# Tuning a nanobody against a BLUF domain protein

The target was a BLUF domain-containing protein from Polynucleobacter.

Target sequence: MYQLIYVSSAVMNFARPEFMELALHTGARNVKFGITGMLVFKDGSFMQVLEGNEEIIKTLYAKIEVDPRHTLVSVIHEGEISMREYGSWAMTYFNHDTEQYDHIAYPTQVL

Starting nanobody, numbered sequentially along the chain: QVQLQESGGGLVQAGGSLRLSCTTSGFNFSDYTLSWFRQAPGEEREFVGAILAFFEFTYYADSVKGRFTISRDNAKNTFYLQMNSLKTEDTAVYYCAARRLGGGLFRKAENYDYWGQGTQVTVSS

The predicted pose of the binder on its target:
Amino acid sequence: MYQLIYVSSAVMNFARPEFMELALHTGARNVKFGITGMLVFKDGSFMQVLEGNEEIIKTLYAKIEVDPRHTLVSVIHEGEISMREYGSWAMTYFNHDTEQYDHIAYPTQVL
Amino acid sequence: QVQLQESGGGLVQAGGSLRLSCTTSGFNFSDYTLSWFRQAPGEEREFVGAILAFFEFTYYADSVKGRFTISRDNAKNTFYLQMNSLKTEDTAVYYCAARRLGGGLFRKAENYDYWGQGTQVTVSS
Repeated sequence: MYQLIYVSSAVMNFARPEFMELALHTGARNVKFGITGMLVFKDGSFMQVLEGNEEIIKTLYAKIEVDPRHTLVSVIHEGEISMREYGSWAMTYFNHDTEQYDHIAYPTQVL
Repeated sequence: QVQLQESGGGLVQAGGSLRLSCTTSGFNFSDYTLSWFRQAPGEEREFVGAILAFFEFTYYADSVKGRFTISRDNAKNTFYLQMNSLKTEDTAVYYCAARRLGGGLFRKAENYDYWGQGTQVTVSS
């Protein structure tokens, strides 16, 4: 089991509708490839945790690193883990009105 | 000027609990990764855990997962290490440290620009 964490800066403002659209596409991909973790957006910054098969995670990160929707992509943690820390895939968006994260759960393909 | 100061170390019995504090000044928590490291005599500094305050995200070394918790109080410019179920192998000098968000791997001590002076934790059997 492999875990990779990166931070980055968005090149565009992700309002809630744009983030929801990103969440749908990301969730479907990650369920298909057995990836768990989360993507967080706050004030123009992303943080993403990816957990899964090492080769799949490294291949995905290579695509993420060059994605034109963000810049200043920096890996802040990577390595083997004994077990997943996340049971599914989740997307979160910081809501300034409540000063809390809004969580977007992604249903599994089994359901 | 960025400054960090640990407090709360001491002697504690195995199985006991202790809370360390790191009081900070001269920076905005949201711009930094804040971490705890520890060093036993004759060993290199070992990563204990980190908080990315901007994202409210915490990460822990395997040796302390489920026993240690990092938290913060922005109003007091302080972050904490709550240590529960302490073991004799947790005996060390504990350091708090800070670096800019996105400044490389947060488990690597060499990636941290600012350090406290350390506080001794001793766990007796």

All structures and effects on binding were predicted by computation, and none was tested by experiment.

## CDR3 and the target strand from S74 to E78

The first candidate made the change L101Q in the nanobody's CDR3 loop, replacing a leucine with no consistent target contact. It was predicted to be severely damaging, and the nanobody could not be placed reliably on the target. Direct contacts did not explain this, though the leucine may have supported the loop's shape. The starting sequence remained the best design so far.

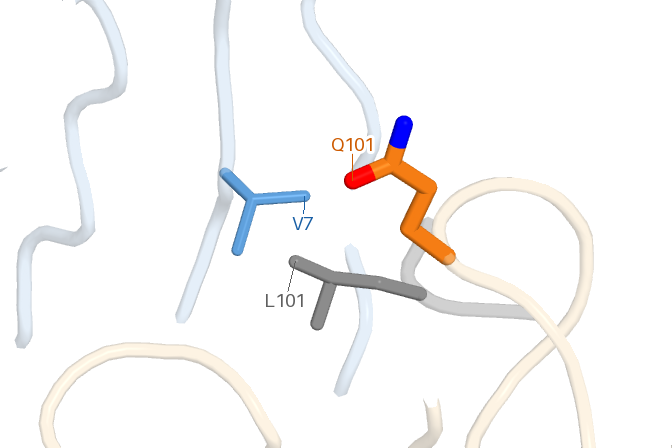
L101Q near target V7, with the variant laid onto the earlier pose; close-ups show the old side chain in gray, the new one in orange and target residues in blue. In every panel, a dashed line is a polar contact in that particular model; some don't hold up in repeat predictions, and the text doesn't count them.

L105V shortened a CDR3 leucine that rested against target V75, I76 and H77. The change was computed to be unfavorable and was dropped. Valine kept only the contact with I76, suggesting that it was too short to span this stretch of strand.

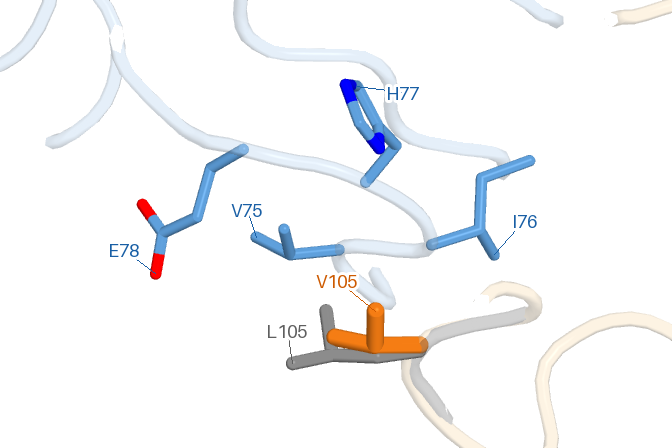
L105V beside target V75, I76, H77 and E78.

Next door, F106Y added a hydroxyl to a ring lying against target I76 and H77, at a residue that also formed a backbone-to-backbone hydrogen bond with I76. This was predicted to destabilize the complex greatly, so F106 stayed. No dependable binding arrangement emerged, perhaps because the site could not accommodate a longer side chain with a polar tip.

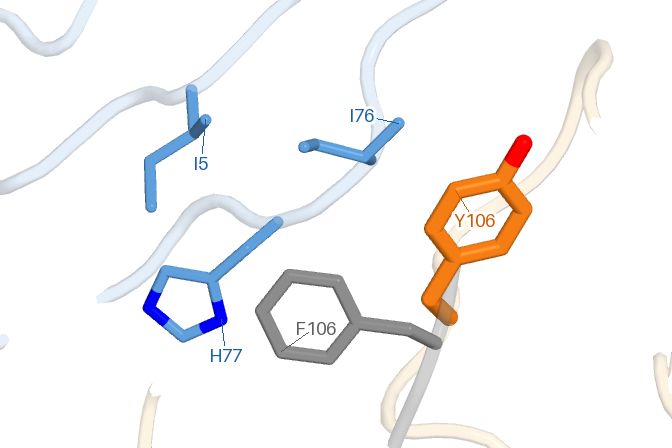
F106Y with target I5, I76 and H77.

R107H replaced a CDR3 arginine that leaned on target H77. It was predicted to be tolerated but offered no gain, and arginine was retained. The new histidine hydrogen-bonded to H77, apparently trading one interaction for another of similar worth.

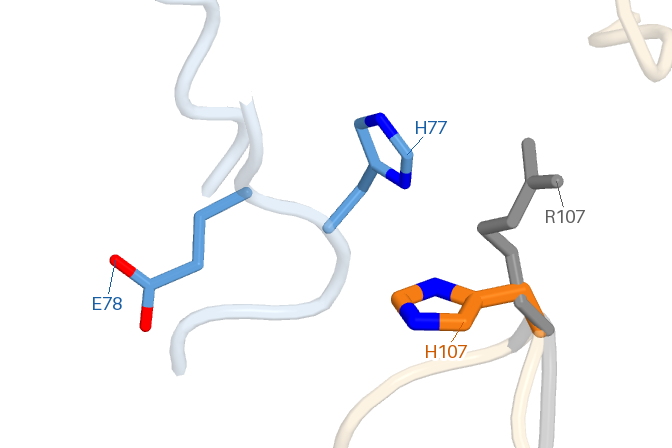
R107H next to target H77 and E78.

## CDR2 on the target's strands

F55T put threonine in place of a CDR2 phenylalanine nestled among target V40, S45, F46 and M47. The candidate was computed to be highly unfavorable and was discarded. Its position on the target became uncertain. A small, polar side chain probably could not cover the largely hydrophobic patch that the ring had occupied.

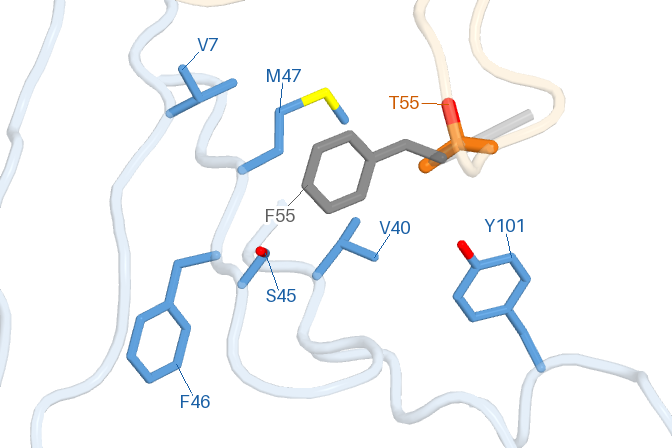
F55T laid onto the earlier pose, with target V7, V40, S45, F46, M47 and Y101.

## CDR1 and the middle of CDR3

The next candidate combined S30D in CDR1 with G102N in CDR3. S30 had no lasting target contact, while the backbone of G102 hydrogen-bonded to target S74. The pair was predicted to be advantageous, and this became the best design so far. D30 still had no regular partner, and N102 only grazed target V7 and S74, without the earlier hydrogen bond. These contacts did not account for the gain, and neither change could be credited alone.

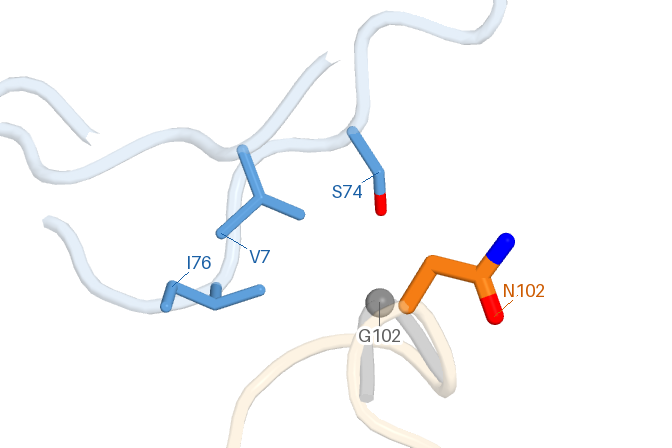
G102N with target V7, S74 and I76.

On that background, G104V and L105I came together. The nanobody's G104 had skimmed target S74, V75 and I76, while L105 lay along V75, I76 and H77. The changes were predicted to destabilize the complex, and neither was kept. V104 brushed V75 and I76, and I105 sat against both but missed H77. That lost contact may have mattered, as may the stiffening of the loop by valine.

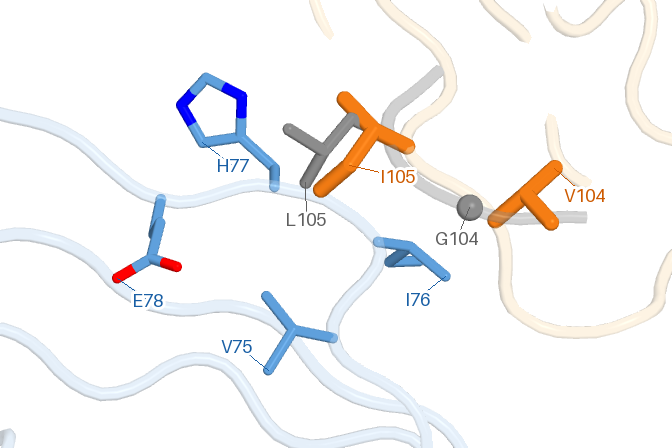
G104V and L105I along target V75, I76, H77 and E78.

L105F alone exchanged the leucine on target V75, I76 and H77 for an aromatic residue. It was computed to be unfavorable, so leucine stayed. The ring met V75, I76 and E78 but no longer H77. Valine and isoleucine had also missed that histidine, which suggested that leucine's shape mattered beyond its hydrophobicity.

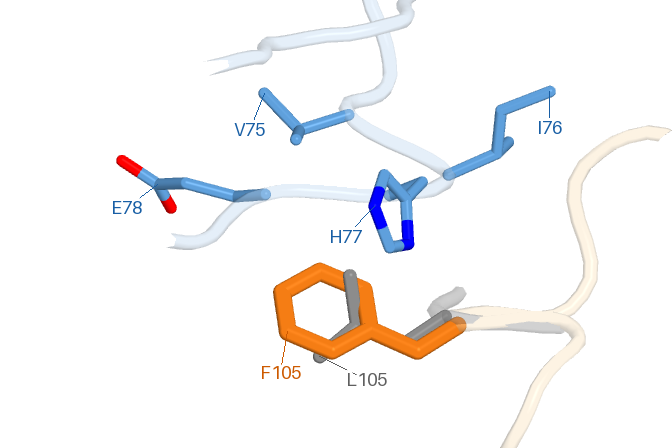
L105F beside target V75, I76, H77 and E78.

Another candidate paired G104F with L105W, enlarging both the glycine that skimmed target S74 to I76 and the leucine that covered V75 to H77. Predicted to be severely damaging, it was set aside. No trustworthy placement was found, possibly because two bulky rings crowded a loop that ran close to the target strand.

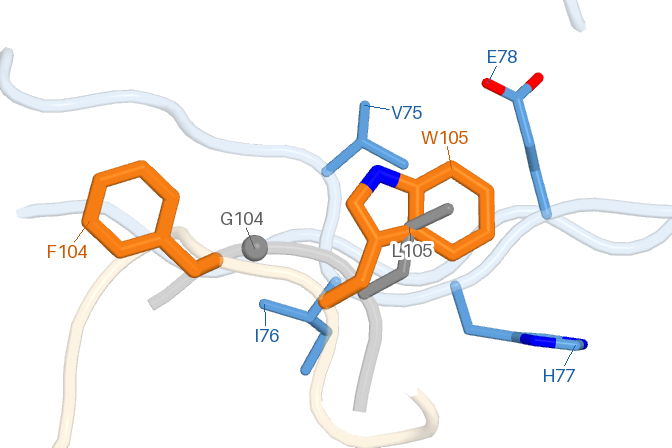
G104F and L105W with target V75, I76, H77 and E78.

## CDR2 beside target K42

F54Y added a hydroxyl to a CDR2 phenylalanine that contacted target K42, D43 and S45 and hydrogen-bonded to K42 through its own backbone. The change was computed to be unfavorable and was not carried forward. Tyrosine kept that bond and added another to the backbone of K42, but lost the contact with D43. The new bond may not have repaid the cost of shifting the ring or stripping water from its hydroxyl.

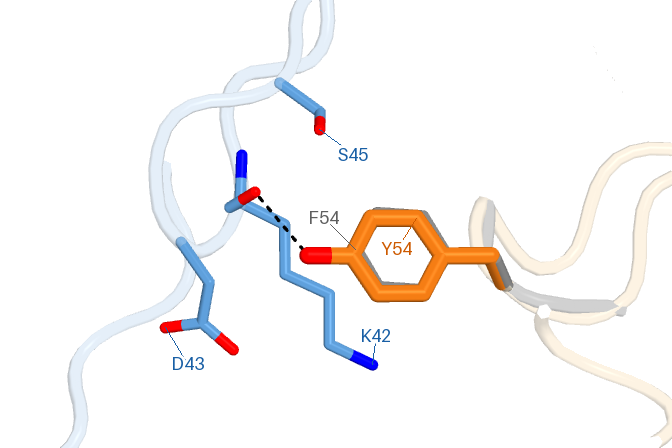
F54Y with target K42, D43 and S45.

## The CDR3 backbone and target I76

N102G and G104P together restored one CDR3 glycine and replaced another with proline. N102 had lightly touched target V7 and S74, and G104 had done the same with S74, V75 and I76. The combination was predicted to destabilize the complex greatly and was rejected. It gave no reliable structure from which to read contacts. Proline restricts the backbone and glycine loosens it, so the pair may have disturbed this particular version of the loop.

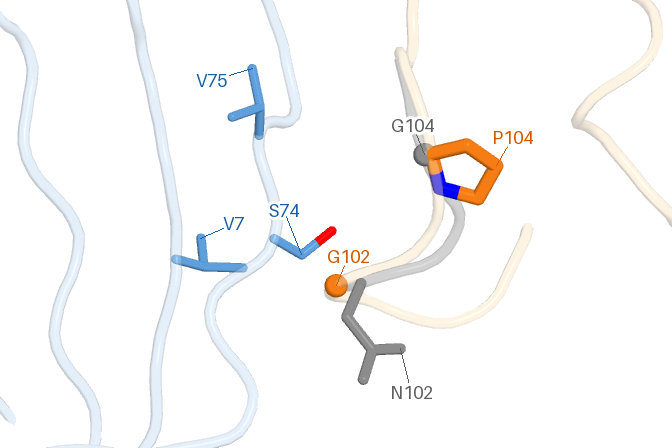
N102G and G104P near target V7, S74 and V75.

F106M swapped the nanobody's ring on target I76 and H77 for a flexible hydrophobic chain. It was predicted to stabilize the complex and joined S30D and G102N in the best design so far. Methionine kept both the backbone hydrogen bond and the packing with I76, while giving up H77. Taken with the tyrosine result, this suggested a confined site where a slim, adaptable side chain fitted more easily than a ring.

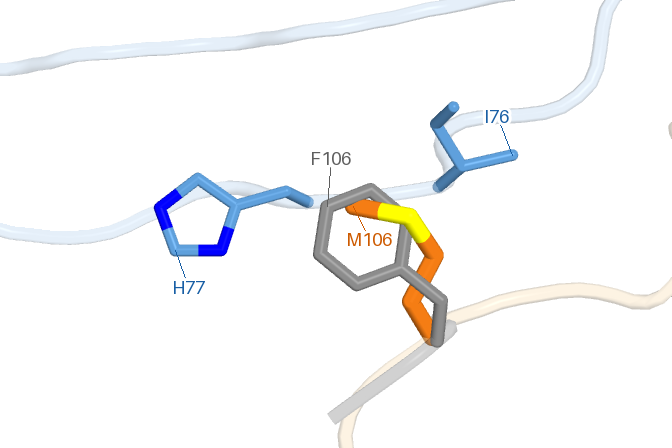
F106M against target I76 and H77.

## CDR2 near target F46, and the start of CDR3

F55G removed the CDR2 side chain that sat among target V40, S45, F46 and M47. This was computed to be highly unfavorable, and F55 was retained. Glycine made no persistent target contact, and the nanobody adopted a different pose. As with threonine, the likely cause was the loss of a hydrophobic anchor.

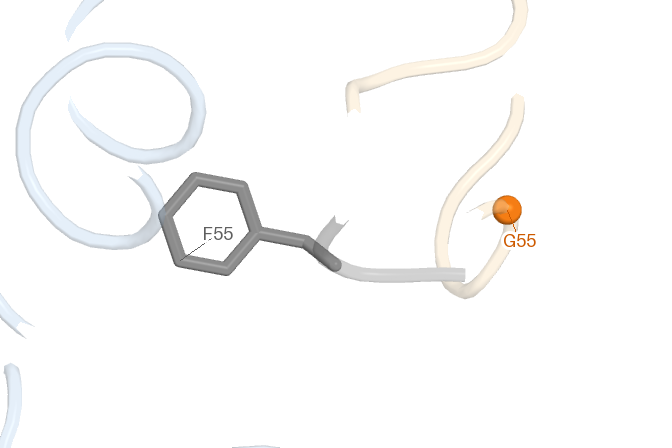
F55G with the old binder laid onto the new pose, where no target residue was close enough to draw.

R99F and G103N changed two CDR3 residues with only glancing contacts, R99 with target I76 and G103 with target S74. The candidate was predicted to be damaging and went no further. F99 had no steady partner, N103 still only grazed S74, and the nanobody's E56 lost its contact with target Y101. That loss in CDR2 hinted at a shift across the interface, though either change could have caused it.

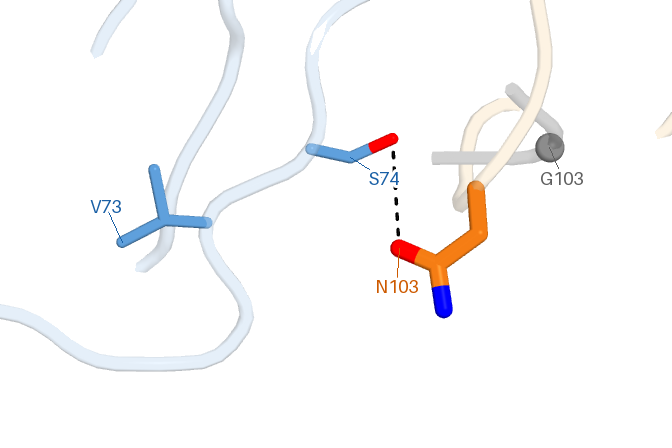
G103N beside target V73 and S74.

## CDR2 and the target loop at D43

F54R introduced a positive charge where the nanobody's phenylalanine had rested on target K42, D43 and S45, with a backbone hydrogen bond to K42. The change was computed to be favorable and entered the best design so far. Arginine lay along K42 and hydrogen-bonded to the backbone of D43, while its own backbone now bonded to target Y101.

The nanobody's D30 also gained a salt bridge with target K42, although it came close to the like charge of D43. Arginine's long, flexible chain and polar tip probably suited this charged edge better than either aromatic ring, and some of the benefit may have come through D30.

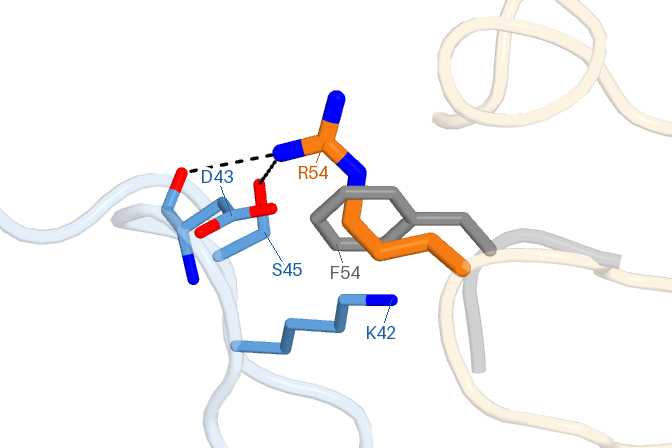
F54R with target K42, D43 and S45.

R54V and F55H then altered both that arginine, which engaged target K42, D43 and Y101, and the neighboring ring on V40, S45, F46 and M47. The pair was predicted to be severely damaging and was discarded. The nanobody moved to another pose, with V54 against target H25 and A28, and H55 against target L24. The effects could not be separated, but losing F55 had been very costly before.

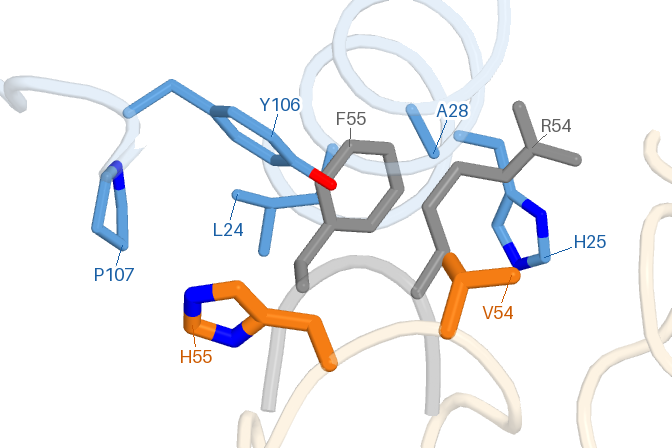
R54V and F55H with the old binder laid onto the new pose, showing target L24, H25, A28, Y106 and P107.

## CDR3 around target S74

N102V replaced a CDR3 asparagine in light contact with target V7, L72 and S74. It was computed to be neutral, and asparagine stayed. Valine brushed the same residues, so this position seemed too loosely engaged for the difference in polarity to matter.

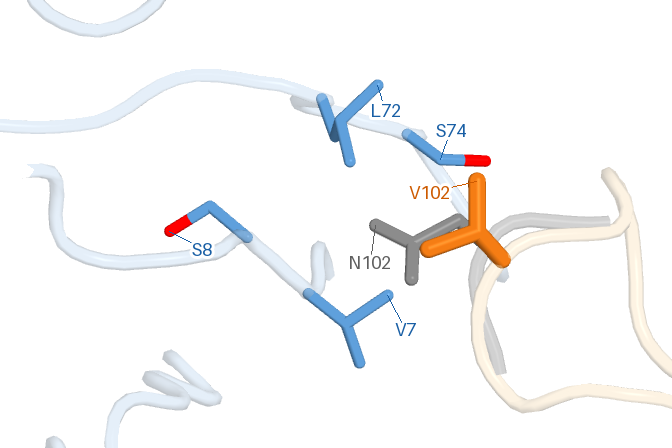
N102V near target V7, S8, L72 and S74.

The pair N102G and G104P came up again, now in a nanobody carrying R54 and M106. Here N102 grazed target V7, L72 and S74, and the backbone of G104 hydrogen-bonded to S74. The changes were predicted to be tolerated, without displacing the best design so far.

G102 lightly touched target V7, S74 and I76, and P104 skimmed S74 to I76. The nanobody's G103 took over the backbone bond to S74, and F55 gained a contact with target V7, which may have compensated. Since the same pair had been severely damaging in the earlier prediction, its effect appeared to depend on the surrounding sequence.

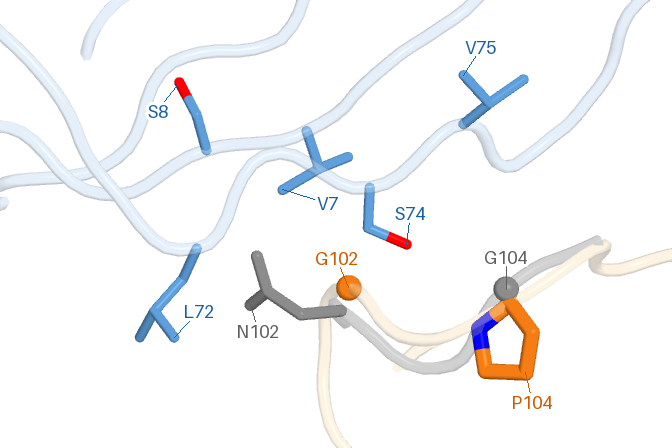
N102G and G104P with target V7, S8, L72, S74 and V75.

## The whole interface

The best design overall carried S30D, F54R, G102N and F106M. It was computed to be far more favorable than the start, with a confidently predicted interface.

Final sequence: QVQLQESGGGLVQAGGSLRLSCTTSGFNFDDYTLSWFRQAPGEEREFVGAILARFEFTYYADSVKGRFTISRDNAKNTFYLQMNSLKTEDTAVYYCAARRLNGGLMRKAENYDYWGQGTQVTVSS

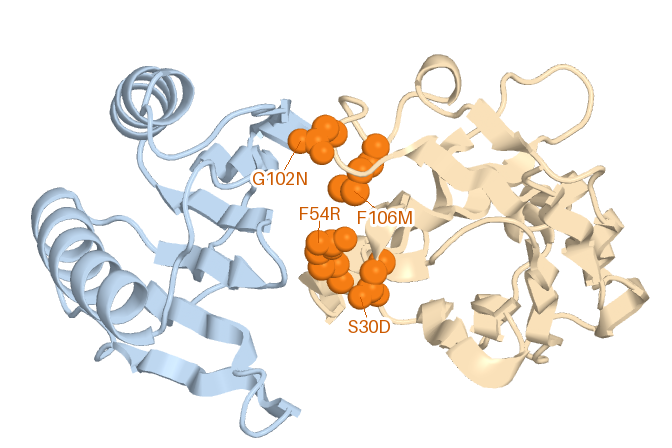
The whole final complex, with the target in pale blue, the binder in pale orange and side chains that differ from the start as orange spheres.

The predictions favored a binder that covered the target's strands with well-fitted hydrophobic side chains. In CDR2, that meant phenylalanine at 55, against target V40, S45, F46 and M47. In CDR3, it meant leucine at 105, spanning target V75 to H77, and flexible methionine at 106, with its backbone bonded to I76. At the charged edge around target K42 and D43, arginine was preferred at 54, accompanied by a salt bridge from the nanobody's D30.

Other binder residues contributed contacts but were never varied: E56 with target Y101, F57 with I5, M47 and V49, Y59 with I5 and H77, and K65 in a salt bridge with E85. Binder positions 102 and 107 allowed some latitude.

The predictions argued against shrinking the binder's F55, reshaping L105 alone or along with a bulkier residue at 104, and placing tyrosine at 54 or 106. They also favored keeping leucine over glutamine at binder position 101, even though that leucine had no steady contact with the target.